Student: The target is a bacterial DUF488 family protein: MMGTLYWKRIYDQVEPQDGFRILADRLWPRGITKEKAALGEWAKDIAPSSAIRQAYHREEMDYGHFSALYANELAENPAAPTFIKKIKTKLQTGNVTILYAVKEPEISHIPTLRAFIEKNIYNNAGQS

The starting binder is an antibody Fv: VH: EVTLKESGPALVKPTQTLTLTCTFSGFSGSIDFIAVGWIRQPPGKALEWLANILLANYKVYNPSLKNRLTISKDTSKNQVVLTMTNMDPVDTATYYCARAHMGPFAVWGQGTMVTVSS VL: DIQMTQSPSSLSASVGDRVTITCLASEDIDGDIAWYQQKPGKAPKLLIYAASNLQSGVPSRFSGSGSGTDYTLTISSLQPEDFATYYCQQTYVLHYTFGGGTKVEIK

Folding the sequences together gives this model.
Amino acid sequence: MMGTLYWKRIYDQVEPQDGFRILADRLWPRGITKEKAALGEWAKDIAPSSAIRQAYHREEMDYGHFSALYANELAENPAAPTFIKKIKTKLQTGNVTILYAVKEPEISHIPTLRAFIEKNIYNNAGQS
Amino acid sequence: EVTLKESGPALVKPTQTLTLTCTFSGFSGSIDFIAVGWIRQPPGKALEWLANILLANYKVYNPSLKNRLTISKDTSKNQVVLTMTNMDPVDTATYYCARAHMGPFAVWGQGTMVTVSS
Amino acid sequence: DIQMTQSPSSLSASVGDRVTITCLASEDIDGDIAWYQQKPGKAPKLLIYAASNLQSGVPSRFSGSGSGTDYTLTISSLQPEDFATYYCQQTYVLHYTFGGGTKVEIK
Repeated sequence: MMGTLYWKRIYDQVEPQDGFRILADRLWPRGITKEKAALGEWAKDIAPSSAIRQAYHREEMDYGHFSALYANELAENPAAPTFIKKIKTKLQTGNVTILYAVKEPEISHIPTLRAFIEKNIYNNAGQS
Repeated sequence: EVTLKESGPALVKPTQTLTLTCTFSGFSGSIDFIAVGWIRQPPGKALEWLANILLANYKVYNPSLKNRLTISKDTSKNQVVLTMTNMDPVDTATYYCARAHMGPFAVWGQGTMVTVSS
Repeated sequence: DIQMTQSPSSLSASVGDRVTITCLASEDIDGDIAWYQQKPGKAPKLLIYAASNLQSGVPSRFSGSGSGTDYTLTISSLQPEDFATYYCQQTYVLHYTFGGGTKVEIK
């Protein structure tokens, strides 16, 4: 039976149900050590490019452009197939938790990343 | 496999407007989903980035040239167009279009030489 | 804008030599650097992206390294076909900039 994919802030308490913990941010979160974060992986290469992240953060780019550009980055990202395969593999033996630092994930890269992961993990039902 | 080809005039007089076209072939999708940039290189000199057009027509220009540049997509023709106003002899260069892949330019056209002289 | 200072501007080396080319960014670019090879009369060719990732089809003698502001392209054993000019490019911000280039000549 497949494990569960969870989403939570890296600043929330580490829990056994988290399973394999993956940070999906480009920058290391302030105020937390690698030991306290208890990461299985820091997937910085899957996070938005610094260029579009900074343009969005500086309000040079609205959210609609940011989310569309990030979705395209994920579709063309050479690290994405390995990232998806790792999540699939880890879900065969336990839970996986995607971590992020932002307080308001709904206006961040997280909705786009969630849609990407779910599409690539669950839309391939013929392979189970 | 996507291929790119630049086209435009080989000779332009000072003060004229240069229009360059990048034509895409060898793919089945829309160029709306392809990030494209223009880069130039004066003879014997370094590469200089000019402009990019990204998804949703998000446009970025070299700040030193932004008042002279316009970039657009014509999806019906699979073309990206660069316009550069007020050409000067120092703008003599080979002009390239290239497909951007999260910033780096992975596929380049062959380039087109533009000479600006009286 | 972020300036990319590339050095040396030119070098001469023998086949089999290890060649090192450096780029210094005017600010921390977090590994968002690409390297290109350009032969005379040809368009540039992408070699390395994101500081250390080898583009498909590029020989393994090419490698990239560095962090922060300091980045290096290394050719581990120079071959005759590596005679070219090499460029770095930052992709950290959308206003891209290239280094000045390094011309590699074979002795």

How does it sit?

Tutor: All structures and binding effects here are computed, not measured. H: and L: mark the heavy and light chains, each numbered sequentially; unprefixed residues are the target's.

The site is mostly helical. CDR-H2 lies against Met61, His65, Leu69 and Asn72, while CDR-H3 reaches Glu73, Glu76 and Asn77. CDR-L3 meets Ser50, Ala51 and Gln54, and aspartates in CDR-L1 pair with Arg26 and Lys44.

Student: What does L:Leu94Tyr do?

Tutor: It ranks worse. This CDR-L3 leucine rests against Ala51, and with tyrosine no reliable pose emerges. The ring may be too bulky there.

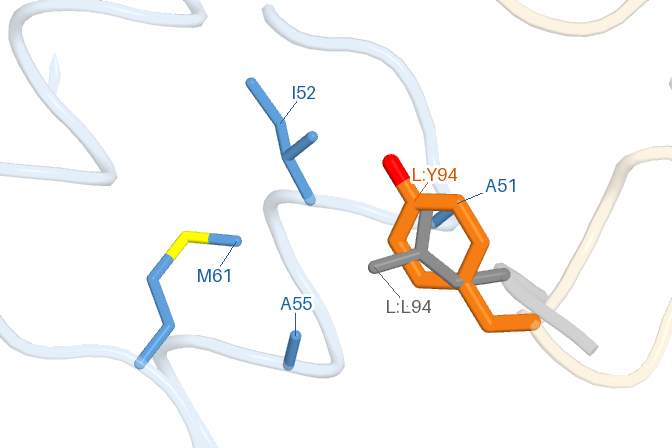
L:Leu94Tyr, old side chain gray and new orange, with the target's Ala51, Ile52, Ala55 and Met61 in blue. Dashes in these pictures mark polar contacts in a single prediction; the discussion ignores those that don't recur across predictions.

Student: And L:Asp32Glu, in CDR-L1?

Tutor: The mutation is predicted to destabilize the complex. Aspartate makes a salt bridge with Arg26 and a hydrogen bond to Ser50. Glutamate's placement is uncertain, but it keeps the charge, so length probably matters.

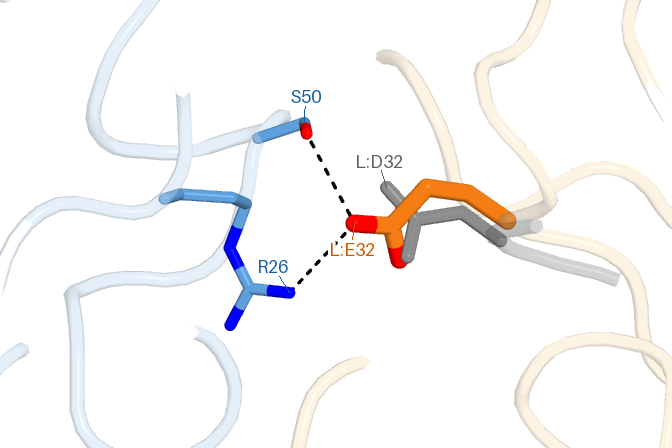
L:Asp32Glu beside Arg26 and Ser50.

Student: What about H:Phe33Thr/H:Ala56Ser?

Tutor: That design is less likely to bind, by the model. The CDR-H1 phenylalanine only grazes Asn72 and Glu76, while the CDR-H2 alanine's backbone hydrogen-bonds to His65. The new contacts are unresolved, and neither mutation can be blamed alone.

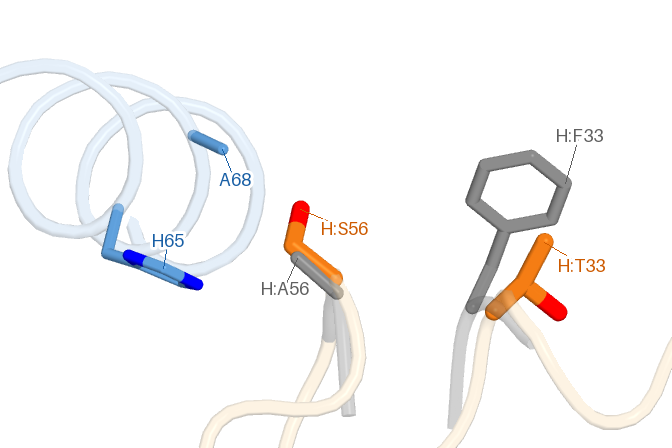
H:Phe33Thr/H:Ala56Ser with His65 and Ala68.

Student: How does H:Tyr58Leu/L:Tyr92Trp fare?

Tutor: It ranks far worse. H:Tyr58, in CDR-H2, hydrogen-bonds to Glu60's backbone and lies against Met61 and His65. L:Tyr92, in CDR-L3, covers Ser50 and Gln54, its backbone bonding to Ala51 and Gln54. The variant has no dependable pose; leucine lacks the hydroxyl and tryptophan may crowd its neighbours, so either could contribute.

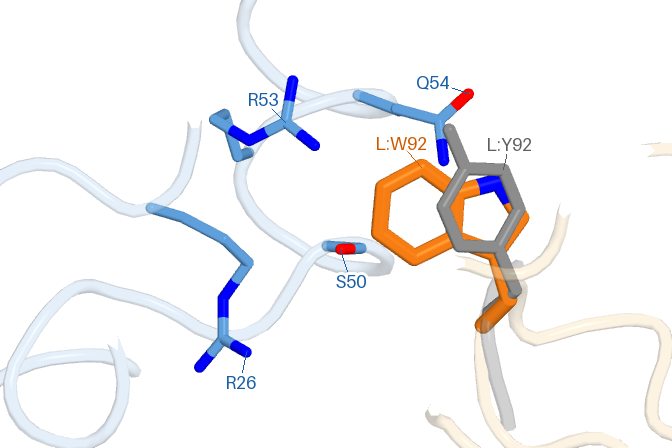
L:Tyr92Trp overlaid on the earlier pose, near Arg26, Ser50, Arg53 and Gln54.

Student: And L:Val93Ala, next door?

Tutor: The modelled interface deteriorates. Valine only brushes Ala51 and Gln54, and the alanine design cannot be placed reliably, so the contacts offer little explanation.

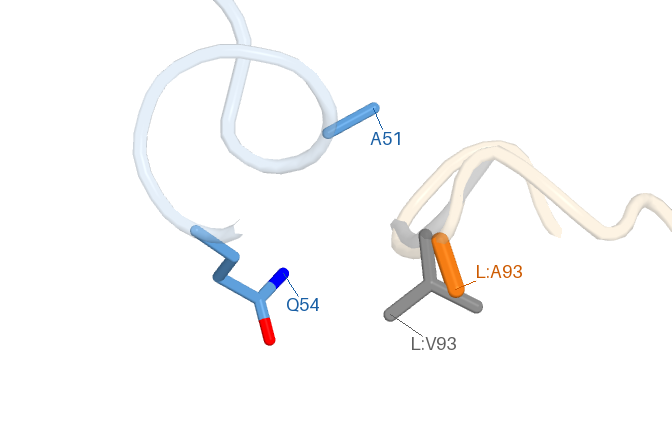
L:Val93Ala beside Ala51 and Gln54.

Student: What happens with L:Asp32Arg/L:Tyr92Phe?

Tutor: The pair is predicted to destabilize the complex greatly. The aspartate paired with Arg26 becomes a positive residue, plausibly repelling it, and the ring over Ser50 and Gln54 loses its hydroxyl. The resulting pose is uncertain, and the effects cannot be separated.

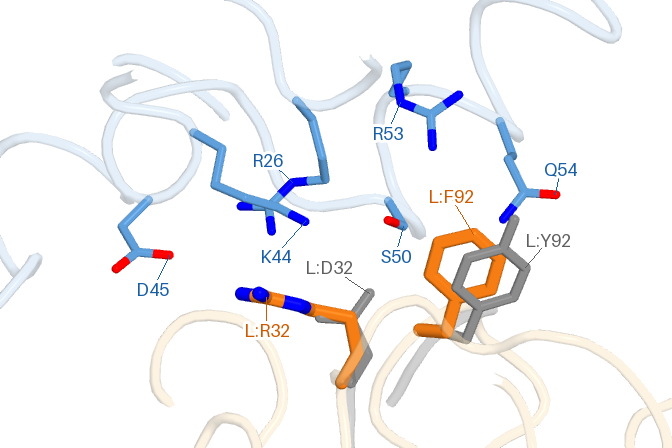
L:Asp32Arg/L:Tyr92Phe overlaid on the earlier pose, near Arg26, Lys44, Ser50 and Gln54.

Student: What about H:Phe33Asp?

Tutor: It ranks far better and replaces the start as the incumbent, the design that subsequent mutations build on. The contacts don't explain why: phenylalanine skimmed Asn72 and Glu76, aspartate skims only Asn72, and H:Leu55 loses its packing against Leu69. Perhaps a small charged group suits this spot better than a poorly buried ring.

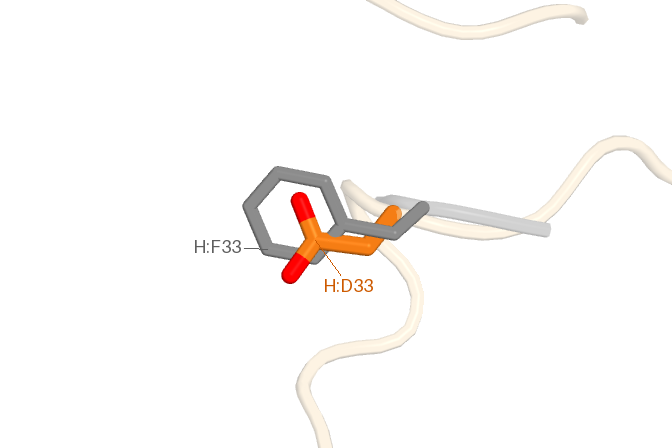
H:Phe33Asp, with no target residue near enough to draw.

Student: And H:Gly103His, in CDR-H3?

Tutor: The modelled interface improves, making this the incumbent. Glycine had no lasting contact, whereas histidine rests against Ser49 and hydrogen-bonds to it and Glu73. A ring able to donate and accept hydrogen bonds seems to suit this polar patch. Elsewhere, H:Met102 gains a backbone hydrogen bond to Glu76, and the starting salt bridge between L:Asp30 and Lys44 returns.

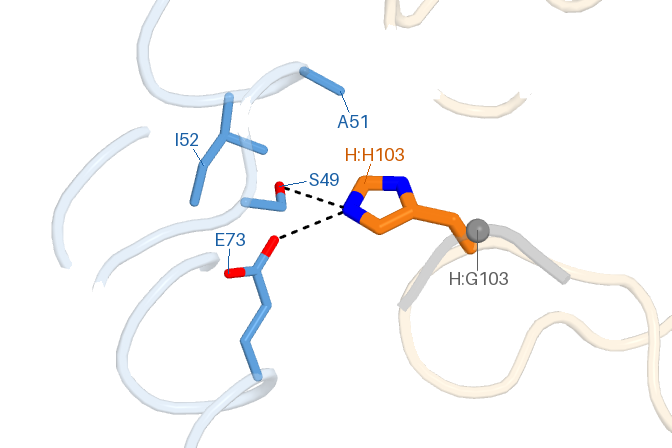
H:Gly103His among Ser49, Ala51, Ile52 and Glu73.

Student: What does H:Tyr58Asp do?

Tutor: By the model, it makes binding far less likely. No trustworthy pose results. Aspartate gives up the ring against Met61 and His65, probably cannot reach Glu60's backbone, and may be repelled by that residue's charge.

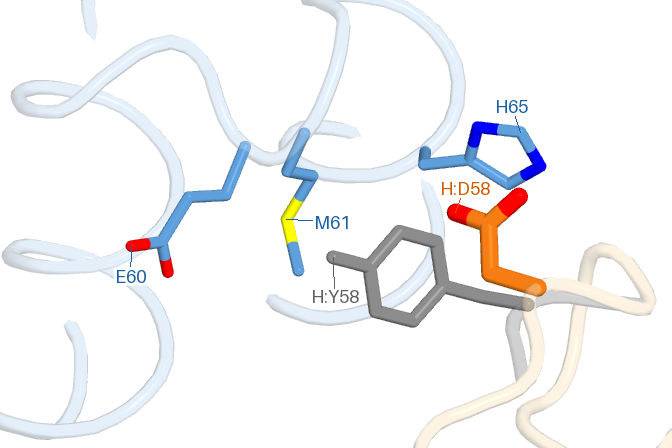
H:Tyr58Asp overlaid on the earlier pose, with Glu60, Met61 and His65.

Student: And H:Tyr58Asn/L:Leu94Val?

Tutor: This design ranks far worse than the incumbent. Its contacts are unclear, but both side chains shorten, possibly withdrawing from Glu60, Met61 and His65 on one side and Ala51 on the other. Valine's own share is unknown.

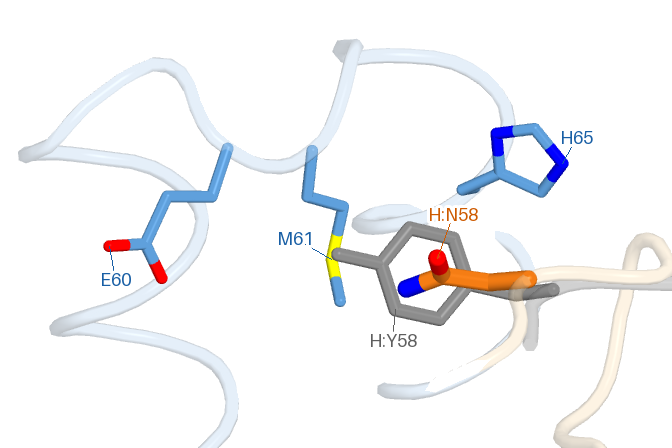
H:Tyr58Asn overlaid on the earlier pose, with Glu60, Met61 and His65.

Student: How about H:Asn57Leu/H:Tyr58Val?

Tutor: The modelled interface deteriorates. Neither residue at H:57 engages the target steadily. H:Val58 still finds packing, against His65 and Leu69, but the Glu60 hydrogen bond and Met61 contact disappear, which plausibly accounts for the decline.

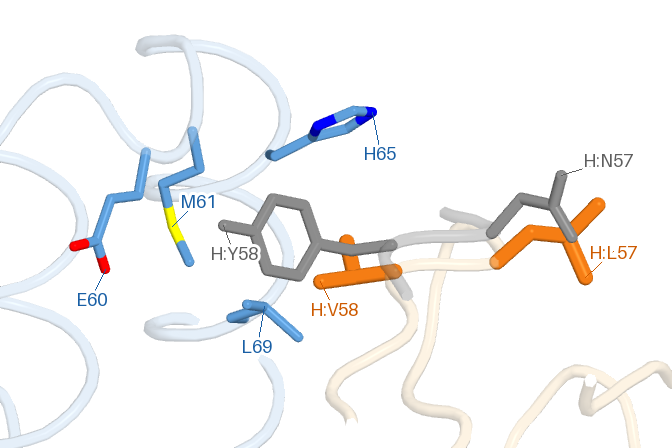
H:Asn57Leu/H:Tyr58Val with Glu60, Met61, His65 and Leu69.

Student: What comes of L:Leu94Arg?

Tutor: It is predicted to destabilize the complex severely. Leucine's nonpolar contact with Ala51 gives way to a long, charged side chain with no settled placement. Together with the tyrosine result, this suggests limited room for large or polar groups.

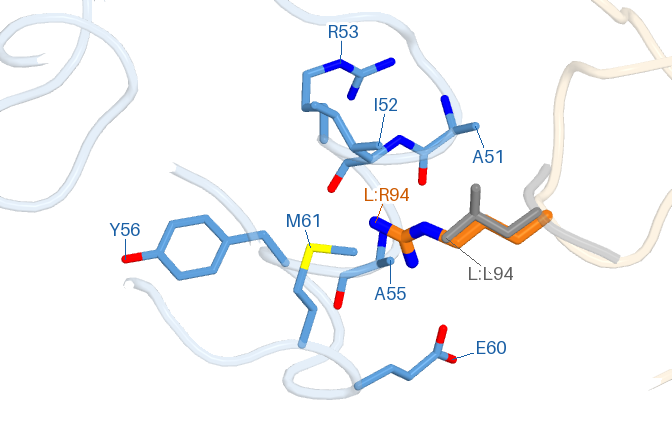
L:Leu94Arg overlaid on the earlier pose, near Ala51, Ile52, Ala55 and Met61.

Student: And H:Leu55Val/H:His101Val?

Tutor: Together they are predicted to stabilize the complex, and both join the incumbent. In CDR-H2, H:Leu55 touched only Asn72, while valine nestles against Ala68, Leu69 and Asn72. In CDR-H3, H:Val101 packs against Glu76, which histidine hardly reached. Compact branched side chains may fit this helix more closely, though neither mutation earns separate credit.

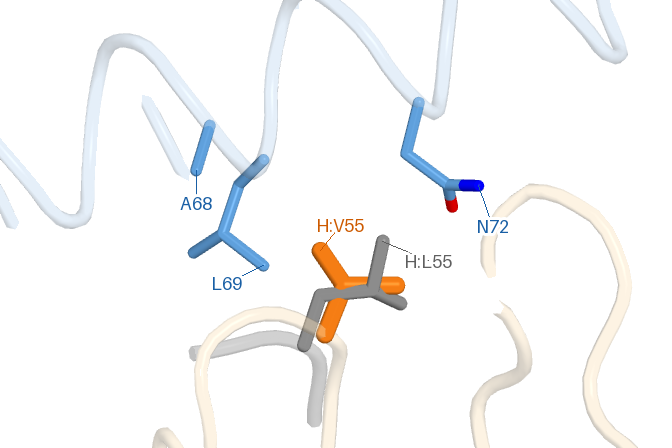
H:Leu55Val beside Ala68, Leu69 and Asn72.

Student: What about H:Leu54Tyr/L:Val93Thr?

Tutor: The design ranks better and becomes the incumbent. The CDR-H2 tyrosine leans on Leu69 as leucine did, and threonine, like valine, just brushes Ala51 and Gln54. These unchanged contacts leave the gain unexplained.

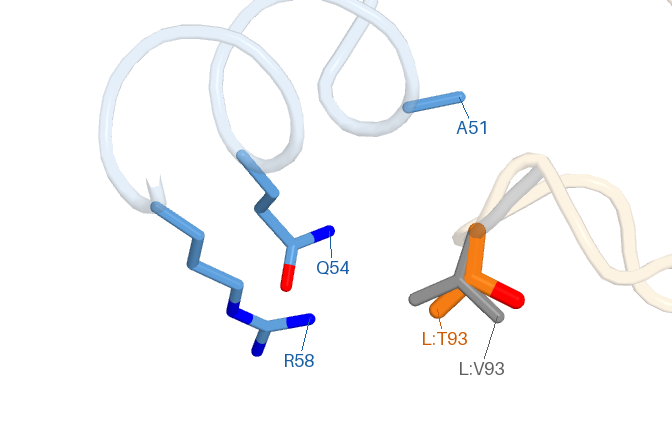
L:Val93Thr with Ala51, Gln54 and Arg58.

Student: And H:Met102Arg?

Tutor: It ranks about the same, so methionine stays. Methionine lies against Glu73 and Asn77, its backbone bonding to Glu76. Arginine keeps that packing and extends it to Glu76, but hydrogen-bonds to Glu73's backbone instead; L:Asp30 also gains a backbone hydrogen bond to Arg26. Apparently either long side chain serves, with no clear benefit from the charge.

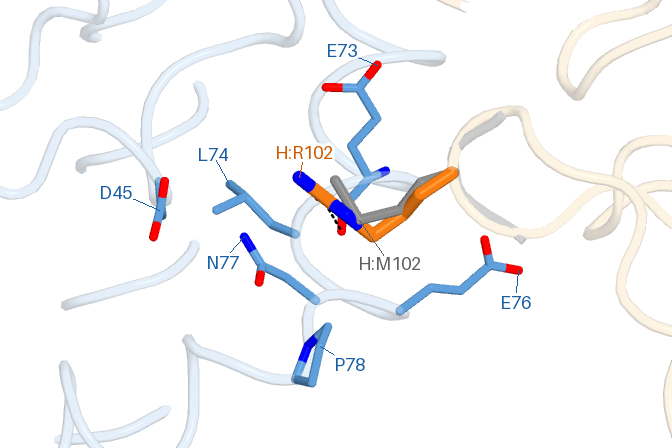
H:Met102Arg among Glu73, Glu76, Asn77 and Pro78.

Student: Which design is best overall?

Tutor: The one carrying H:Phe33Asp/H:Leu54Tyr/H:Leu55Val/H:His101Val/H:Gly103His/L:Val93Thr. It ranks far better than the start, and its interface is predicted with confidence.

Its sequence is: VH: EVTLKESGPALVKPTQTLTLTCTFSGFSGSIDDIAVGWIRQPPGKALEWLANIYVANYKVYNPSLKNRLTISKDTSKNQVVLTMTNMDPVDTATYYCARAVMHPFAVWGQGTMVTVSS VL: DIQMTQSPSSLSASVGDRVTITCLASEDIDGDIAWYQQKPGKAPKLLIYAASNLQSGVPSRFSGSGSGTDYTLTISSLQPEDFATYYCQQTYTLHYTFGGGTKVEIK

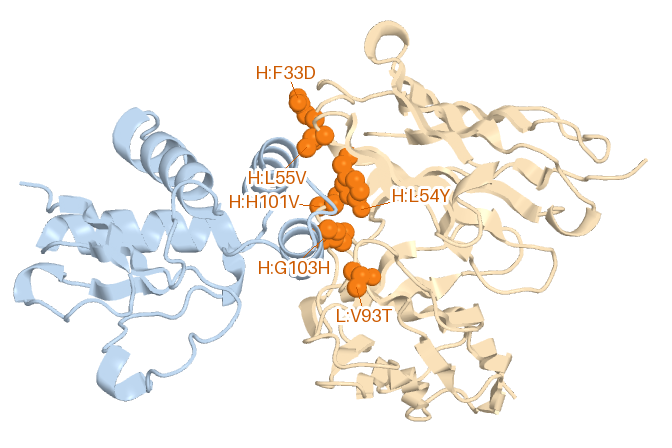
The whole final complex, target pale blue and binder pale orange, with side chains that differ from the start as orange spheres.

Student: So what does this target want from a binder?

Tutor: The predictions favor tyrosine at H:58, combining ring packing with a hydrogen bond to Glu60, a moderately sized nonpolar leucine at L:94, and histidine at H:103 for Ser49 and Glu73. They favor aspartate at H:33, whose backbone ends up bonding to Asn72. As pairs, they prefer valines at H:55 and H:101, and H:Tyr54 with L:Thr93. H:102 accepts methionine or arginine.

The modelled interface also retains L:Tyr92 across Ser50 and Gln54, H:Ala56's backbone bond to His65, and salt bridges from H:Arg99 to Glu76 and L:Asp30 to Lys44.

The predictions argue against shrinking H:58, putting bulky or charged groups at L:94, or trimming L:93 to alanine. They also favor keeping L:32 short and acidic, although its starting contacts are absent from the final interface.